Fitting a nanobody to a DinB family protein

The surface this nanobody covers is a patch of helices and loops on a DinB family protein from Actinomycetota. It is rich in aspartate and glutamate, with aromatic and aliphatic side chains lying among the acids.

Target sequence: MDRPRFVPMPLVGYPERIAAALWSLEDTRTRTLEGLDEVDPTWLDVVVPGSTNTIAGLLYHVAAIELDWLYSEILESDDYPSDIVALFPDDVRDDQGQLVRAAGEPVENHLGRLAVVRTHFLSRMREIDAGDFTRERSLESYDVTPEWVIHHLSQHEAEHRGQIGEIATRLGSS

Starting nanobody: QVQLQESGGGLVQPGGSLRLSCAASGTTFRPKKTGWYRQAPGKERELVASIRGLFRIFYAESVEGRFTISRDNVKNTLYLQMNSLKPEDTAMYYCRDSSSDSWGQGTQVTVSS

This is the structural model for those sequences.
Amino acid sequence: MDRPRFVPMPLVGYPERIAAALWSLEDTRTRTLEGLDEVDPTWLDVVVPGSTNTIAGLLYHVAAIELDWLYSEILESDDYPSDIVALFPDDVRDDQGQLVRAAGEPVENHLGRLAVVRTHFLSRMREIDAGDFTRERSLESYDVTPEWVIHHLSQHEAEHRGQIGEIATRLGSS
Amino acid sequence: QVQLQESGGGLVQPGGSLRLSCAASGTTFRPKKTGWYRQAPGKERELVASIRGLFRIFYAESVEGRFTISRDNVKNTLYLQMNSLKPEDTAMYYCRDSSSDSWGQGTQVTVSS
Repeated sequence: MDRPRFVPMPLVGYPERIAAALWSLEDTRTRTLEGLDEVDPTWLDVVVPGSTNTIAGLLYHVAAIELDWLYSEILESDDYPSDIVALFPDDVRDDQGQLVRAAGEPVENHLGRLAVVRTHFLSRMREIDAGDFTRERSLESYDVTPEWVIHHLSQHEAEHRGQIGEIATRLGSS
Repeated sequence: QVQLQESGGGLVQPGGSLRLSCAASGTTFRPKKTGWYRQAPGKERELVASIRGLFRIFYAESVEGRFTISRDNVKNTLYLQMNSLKPEDTAMYYCRDSSSDSWGQGTQVTVSS
């Protein structure tokens, strides 16, 4: 039997440092999608005791946060594509500060939102050269680089994948 | 041609509440950076609260916990719910769309005993 290889696979067509960072982002998404193979579609909108989040709401949040970080911090632009914004009928949080649940949508809509945003993200990252990748953007409350943003997005998705996994475990064990 | 129209200001006693509205035409508030600013007599205009993108909300320290910014995508309207009002909140309040650098005419909020 061949031994498993734990080796980064940088994306083709990007500067070296960007390609490596994007591999980490893509590897995180692969693990999210593998985890969803074990999720019954009827669980997406279920609220488990002690939680206000649903699997559907967490998937919506992951996609929305990725879109926001791409535009404000990487592209330094508020000119979001209207066809992509249309996939997000709600802001991420309601007027009580809670994550919206994105209830009543089939799994295909949730997966489609993730895929459309990621495809767009990867396409726009081709416009970023190595110097710009490490150039700080000065925002209202902090300075940030695109390199840090990609690291943050990988951590953010992995954290929410953990929450999705916990919900799925609780629903599958009943 | 972006146009912003504030409403909902008025005279209120300390501890009271007001809700400001800003209706927009010629632009869409979401996902653009939009917010509320205020200017007291003799002071510079200051940011009170803003929304940007799909998740970013900012509050000035002086209003955090008392004011809530929100928006209605269907009505294309930005709101500021102001609770526990204090005399130092007395100011002209302005709605702004940062993308077009457009401002409304303002609505006066006066908090006095």

Every structure here is predicted, and every binding outcome is computed from those structures rather than measured. Residues are numbered sequentially along each chain, not by an antibody scheme.

The starting binder meets the target mainly through two loops, CDR1 and CDR2. Each trial makes substitutions in the best design so far, the current lead, and is compared with it.

Trial 1. Binder Arg30, in CDR1, forms a salt bridge with target Asp91 and hydrogen bonds to the target backbone from Phe88 to Asp90. What would you anticipate from changing arginine 30 to isoleucine?

Result: A decline in predicted binding. No reliable pose emerges, plausibly because isoleucine's side chain offers neither charge nor hydrogen bonds.

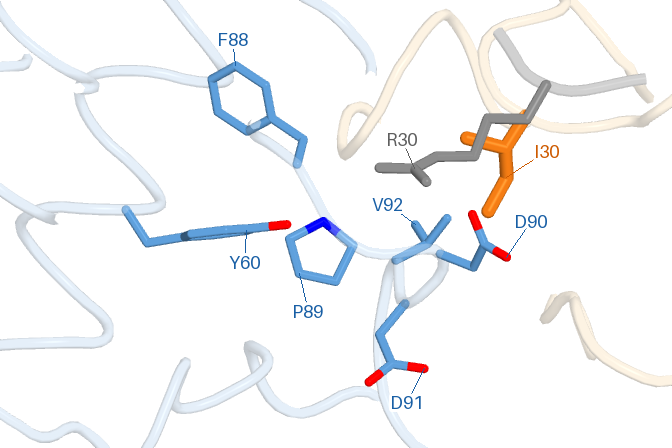
Arginine 30 to isoleucine near target Phe88 and Asp91, with the old side chain gray, the new one orange and target residues blue. In every panel, a dashed line is a polar contact in that particular model; the description keeps to bonds found in a majority of the models.

Trial 2. Binder Ser99, in CDR3, just grazes target Asp78. Does changing serine 99 to tyrosine improve on the current lead?

Result: No, predicted binding declines. The binder's placement becomes uncertain, which so faint a contact does little to explain.

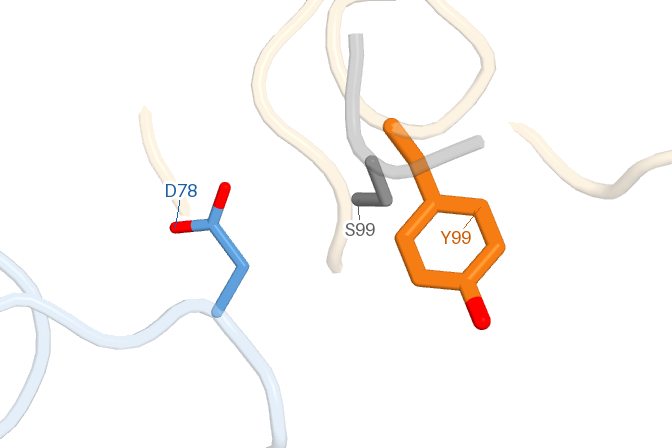
Serine 99 to tyrosine beside target Asp78.

Trial 3. Binder Pro31 rests against target Tyr80 and Val85, while binder Ser99 skims target Asp78. What happens to affinity with proline 31 to leucine and serine 99 to glutamine?

Result: Predicted affinity falls, with no dependable pose. Proline's rigid ring may help shape CDR1, but either substitution could be responsible.

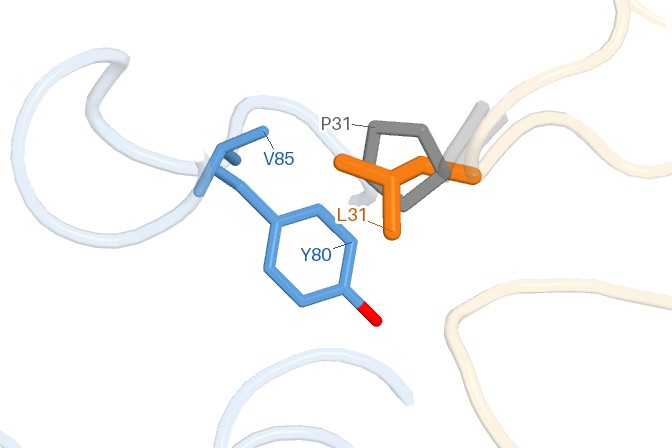
Proline 31 to leucine near target Tyr80 and Val85.

Trial 4. Binder Ser100, in CDR3, has no consistent contact with the target. Does the serine 100 to threonine variant bind more tightly?

Result: No, it is predicted to bind about as tightly. Threonine finds no partner either, and the starting design remains the current lead.

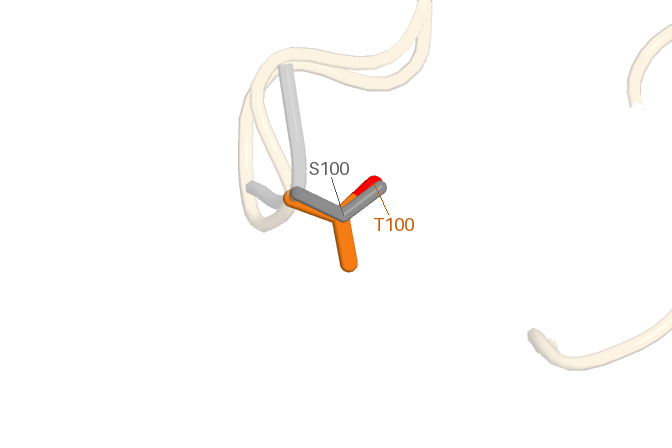
Serine 100 to threonine, with no target residue close enough to draw.

Trial 5. In CDR1, binder Phe29 makes no lasting target contact, and binder Lys32 only brushes target Asp78. What would you expect from phenylalanine 29 to lysine with lysine 32 to methionine?

Result: A predicted improvement, and both substitutions enter the current lead. Met32 settles against target Tyr80 and Val85, while Lys29 lightly touches target Ser82. Binder Arg52 and Asn73 gain hydrogen bonds to target Ser72 and Asp91 respectively, though binder Arg30 lets go of target Asp90, and binder Pro31 of target Tyr80. Methionine probably suits this hydrophobic patch, but the credit cannot be divided between the two changes.

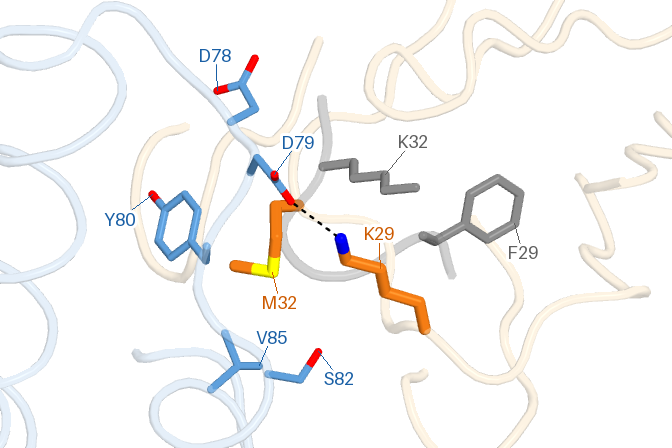
Lysine 32 to methionine and phenylalanine 29 to lysine, near target Asp78, Tyr80, Ser82 and Val85.

Trial 6. In CDR2, binder Arg52 hydrogen bonds to target Ser72 and pairs with target Glu73 and Glu140. Binder Phe55 lies against target His61, Ile65, Val92 and Arg93, its backbone hydrogen bonded to target Asp68. Does arginine 52 to lysine with phenylalanine 55 to proline improve binding?

Result: No, predicted binding declines sharply, leaving no convincing pose. Proline lacks a backbone NH and might break the bond to target Asp68, though the lysine may also contribute.

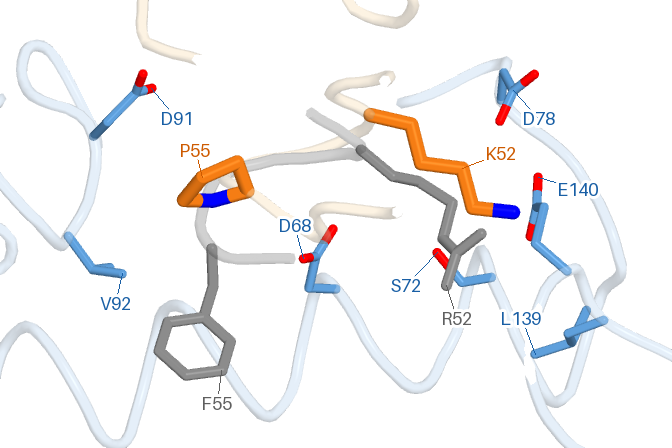
Arginine 52 to lysine and phenylalanine 55 to proline, near target Asp68, Ser72, Val92 and Glu140.

Trial 7. Binder Met32 spans target Tyr80 and Val85. What happens to affinity on changing methionine 32 to leucine?

Result: Predicted affinity falls. Leu32 keeps target Tyr80 but loses Val85, and binder Lys33 switches its salt bridge from target Glu140 to Asp78. In this pose, the branched leucine seems to lack methionine's reach.

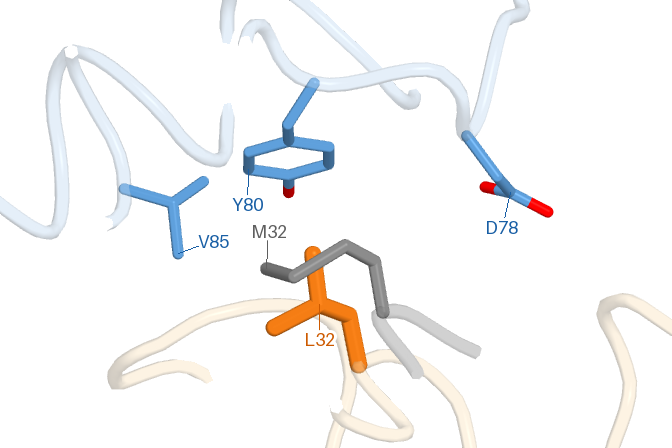
Methionine 32 to leucine near target Asp78, Tyr80 and Val85.

Trial 8. Binder Arg30 holds target Asp91 and the backbone of target Phe88 and Pro89. Binder Gly53, in CDR2, sits lightly against target Asp68, Tyr80 and Asp91. Does arginine 30 to leucine with glycine 53 to arginine give tighter binding?

Result: No, modelled binding is far weaker, and the binder cannot be placed reliably. Lost polar bonds and added bulk could both matter.

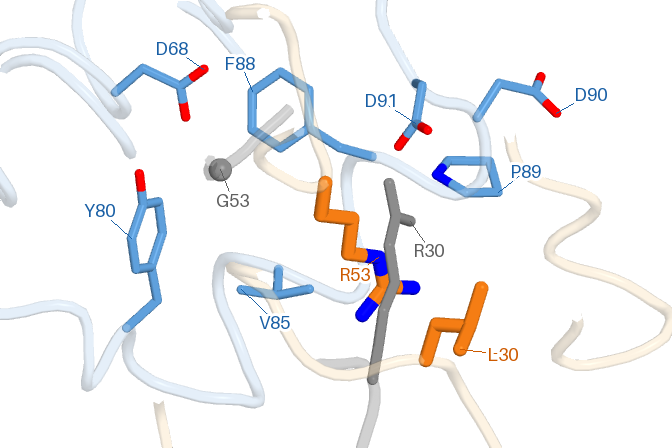
Arginine 30 to leucine and glycine 53 to arginine, laid onto the earlier design's pose near target Asp68, Tyr80 and Asp91.

Trial 9. Binder Arg56, in CDR2, leans on target Trp69, pairs with target Glu73 and hydrogen bonds to target Tyr142. Binder Arg30 still grips the target's Asp91 loop. What would you anticipate from arginine 30 to aspartate with arginine 56 to tyrosine?

Result: A large predicted decline, without a trustworthy pose. Removing two positive charges and adding a negative one is probably a poor match for this acidic surface.

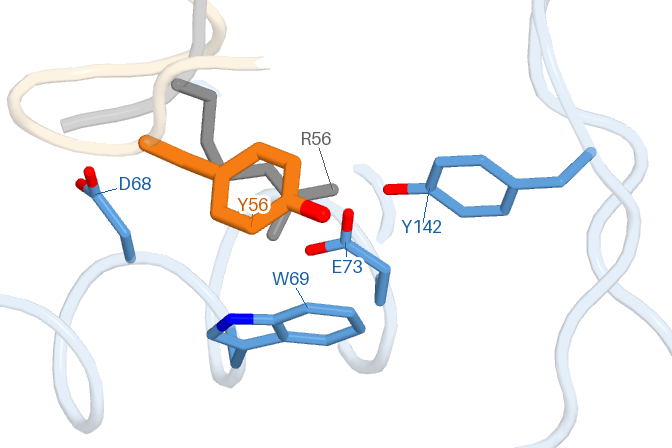
Arginine 56 to tyrosine near target Trp69, Glu73 and Tyr142.

Trial 10. Binder Arg56 engages target Trp69, Glu73 and Tyr142. Does arginine 56 to valine improve on the current lead?

Result: No, predicted binding declines. Val56 merely grazes target Asp68 and Tyr142, suggesting that this position benefits from arginine's length and charge.

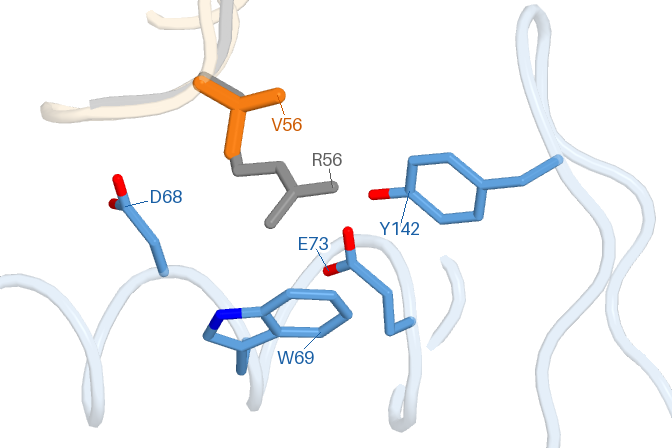
Arginine 56 to valine near target Asp68, Trp69, Glu73 and Tyr142.

Trial 11. Binder Leu54, in CDR2, nestles among target Ala64, Asp68 and Phe88, with backbone hydrogen bonds to target Asp68 and Val92. Binder Arg30 pairs with target Asp91. What happens to affinity with arginine 30 to phenylalanine and leucine 54 to valine?

Result: Predicted affinity falls steeply, and no clear pose emerges. Valine may underfill leucine's niche, but losing Arg30 could account for much of the damage.

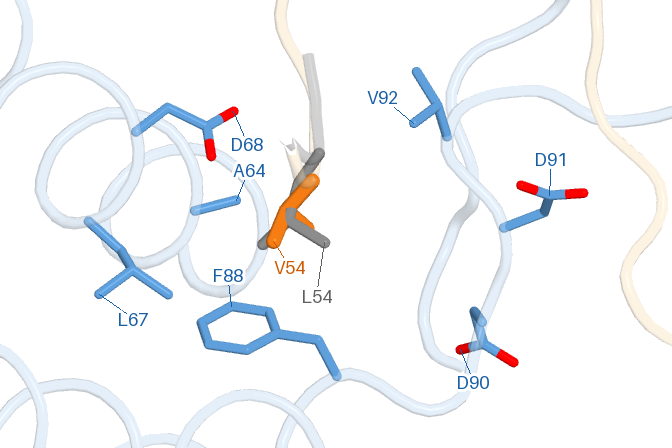
Leucine 54 to valine near target Ala64, Asp68, Phe88 and Val92.

Trial 12. Binder Gly53 lies just within reach of target Asp68, Tyr80 and Asp91. Does the glycine 53 to tyrosine variant bind more tightly?

Result: No, it is predicted to bind far less tightly, with no settled pose. There may be no room for a ring, or the loop may need glycine's backbone freedom.

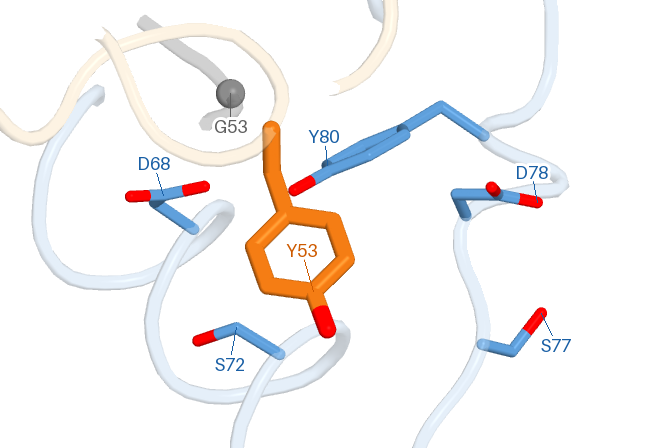
Glycine 53 to tyrosine near target Asp68, Ser72 and Tyr80.

Trial 13. Binder Met32 covers target Tyr80 and Val85, and binder Phe55 meets target His61, Ile65, Val92 and Arg93. What would you expect from methionine 32 to leucine with phenylalanine 55 to leucine?

Result: Essentially no predicted change, so the current lead stays. The pose shifts: Leu32 now reaches both target Tyr80 and Val85, while Leu55 meets target Tyr60, His61 and Ala64 and keeps the backbone bond to target Asp68. Among other changes, binder Arg30 loses its salt bridge and binder Tyr37 gains a hydrogen bond to target Glu140. Leu55 appears to offset the cost of Leu32, perhaps through this rearrangement.

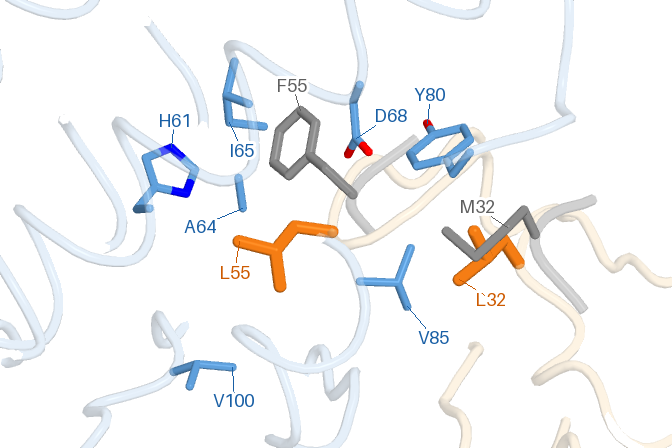
Phenylalanine 55 to leucine and methionine 32 to leucine, near target His61, Ala64, Tyr80 and Val85.

Trial 14. Binder Gly53 skims target Asp68, Tyr80 and Asp91, while binder Phe55 rests on the patch around target Ile65 and Val92. Does glycine 53 to glutamate with phenylalanine 55 to tyrosine improve binding?

Result: No, predicted binding declines greatly, and the pose is unresolved. Glutamate adds bulk and negative charge beside target acids, a likely problem, although tyrosine's share is unknown.

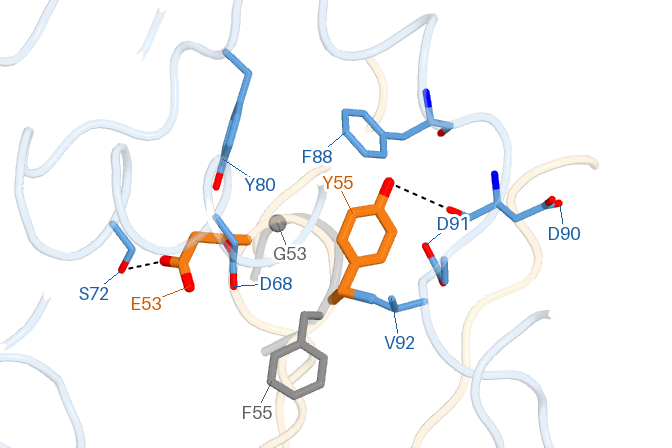
Phenylalanine 55 to tyrosine and glycine 53 to glutamate, near target Asp68, Tyr80, Asp91 and Val92.

Trial 15. Binder Phe55 contacts target His61, Ile65, Val92 and Arg93, and hydrogen bonds to target Asp68 through its backbone. What happens to affinity with phenylalanine 55 to threonine?

Result: Predicted affinity rises, and Thr55 joins the current lead. It fits against target Ala64, Ile65, Asp68 and Val92, keeps the backbone bond and adds a side-chain hydrogen bond to target Asp68. Elsewhere, binder Asn73 gains a bond to the backbone of target Pro89, while binder Lys33 loses its salt bridge to target Glu140. Threonine probably suits this mixed site by offering a hydroxyl to the acid and a methyl to its nonpolar neighbours.

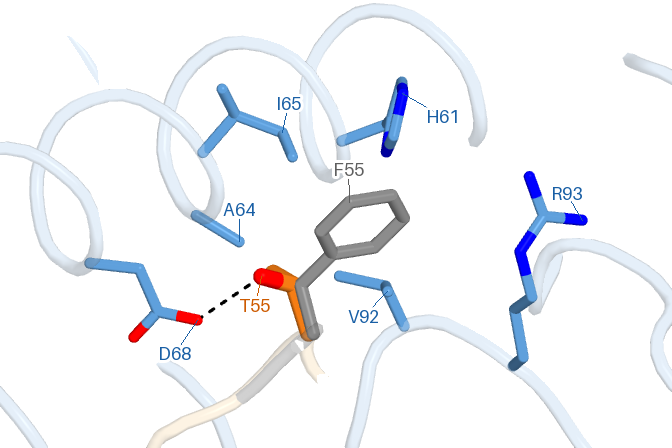
Phenylalanine 55 to threonine near target Ala64, Ile65, Asp68 and Val92.

Trial 16. Binder Arg52 now has a salt bridge with target Glu73. Does the arginine 52 to tyrosine variant bind more tightly?

Result: No, modelled binding is about the same, and Arg52 stays. Tyr52 lies against target Ser72 and Asp78 and hydrogen bonds to the backbone of target Ser77 and Asp78, apparently making up for the lost salt bridge.

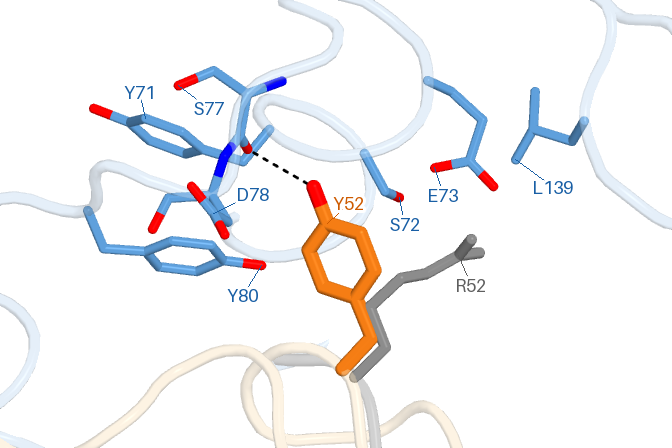
Arginine 52 to tyrosine near target Ser72, Glu73, Ser77 and Asp78.

Trial 17. Binder Gly53 still makes only glancing contact with target Asp68, Tyr80 and Asp91. What would you anticipate from glycine 53 to lysine?

Result: A large decline in predicted binding. Lys53 presses against target Asp68, Ser72 and Tyr80, hydrogen bonds to that serine and forms a salt bridge with target Glu73. These attractive contacts do not explain the loss, which may come from crowding or loop strain.

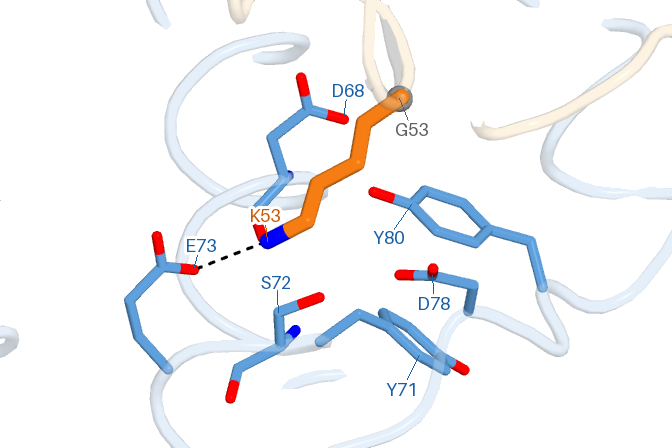
Glycine 53 to lysine near target Asp68, Ser72, Glu73 and Tyr80.

The best design overall comes from trial 15 and carries phenylalanine 29 to lysine, lysine 32 to methionine and phenylalanine 55 to threonine. It is predicted to bind far better than the start, with moderate confidence in the modelled interface.

Final nanobody: QVQLQESGGGLVQPGGSLRLSCAASGTTKRPMKTGWYRQAPGKERELVASIRGLTRIFYAESVEGRFTISRDNVKNTLYLQMNSLKPEDTAMYYCRDSSSDSWGQGTQVTVSS

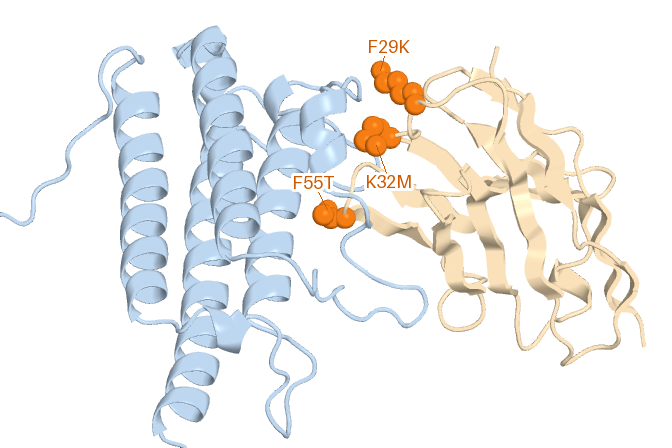
The whole final complex, with the target pale blue, the binder pale orange and the side chains that differ from the start as orange spheres.

Against this target, the predictions favor positive side chains around a compact packing core. In the final model, binder Lys29 pairs with target Asp79, binder Arg30 and Arg71 with target Asp91, and binder Arg52 and Arg56 with target Glu73. Single substitutions support arginine at binder positions 30 and 56, while position 52 accepts tyrosine about as well.

For the core, they favor a long, flexible hydrophobic side chain at binder position 32 across target Tyr80 and Val85, and a small hydroxyl-bearing one at position 55 to engage target Asp68. Binder Leu54 supplies packing and backbone hydrogen bonds, though it is never tested alone.

They disfavor trading binder Arg30 or Arg56 for nonpolar residues, placing tyrosine at position 99 and, above all, putting a large side chain at position 53. Every variant tried there fares far worse in the predictions, whatever its charge, so glycine is the residue to keep.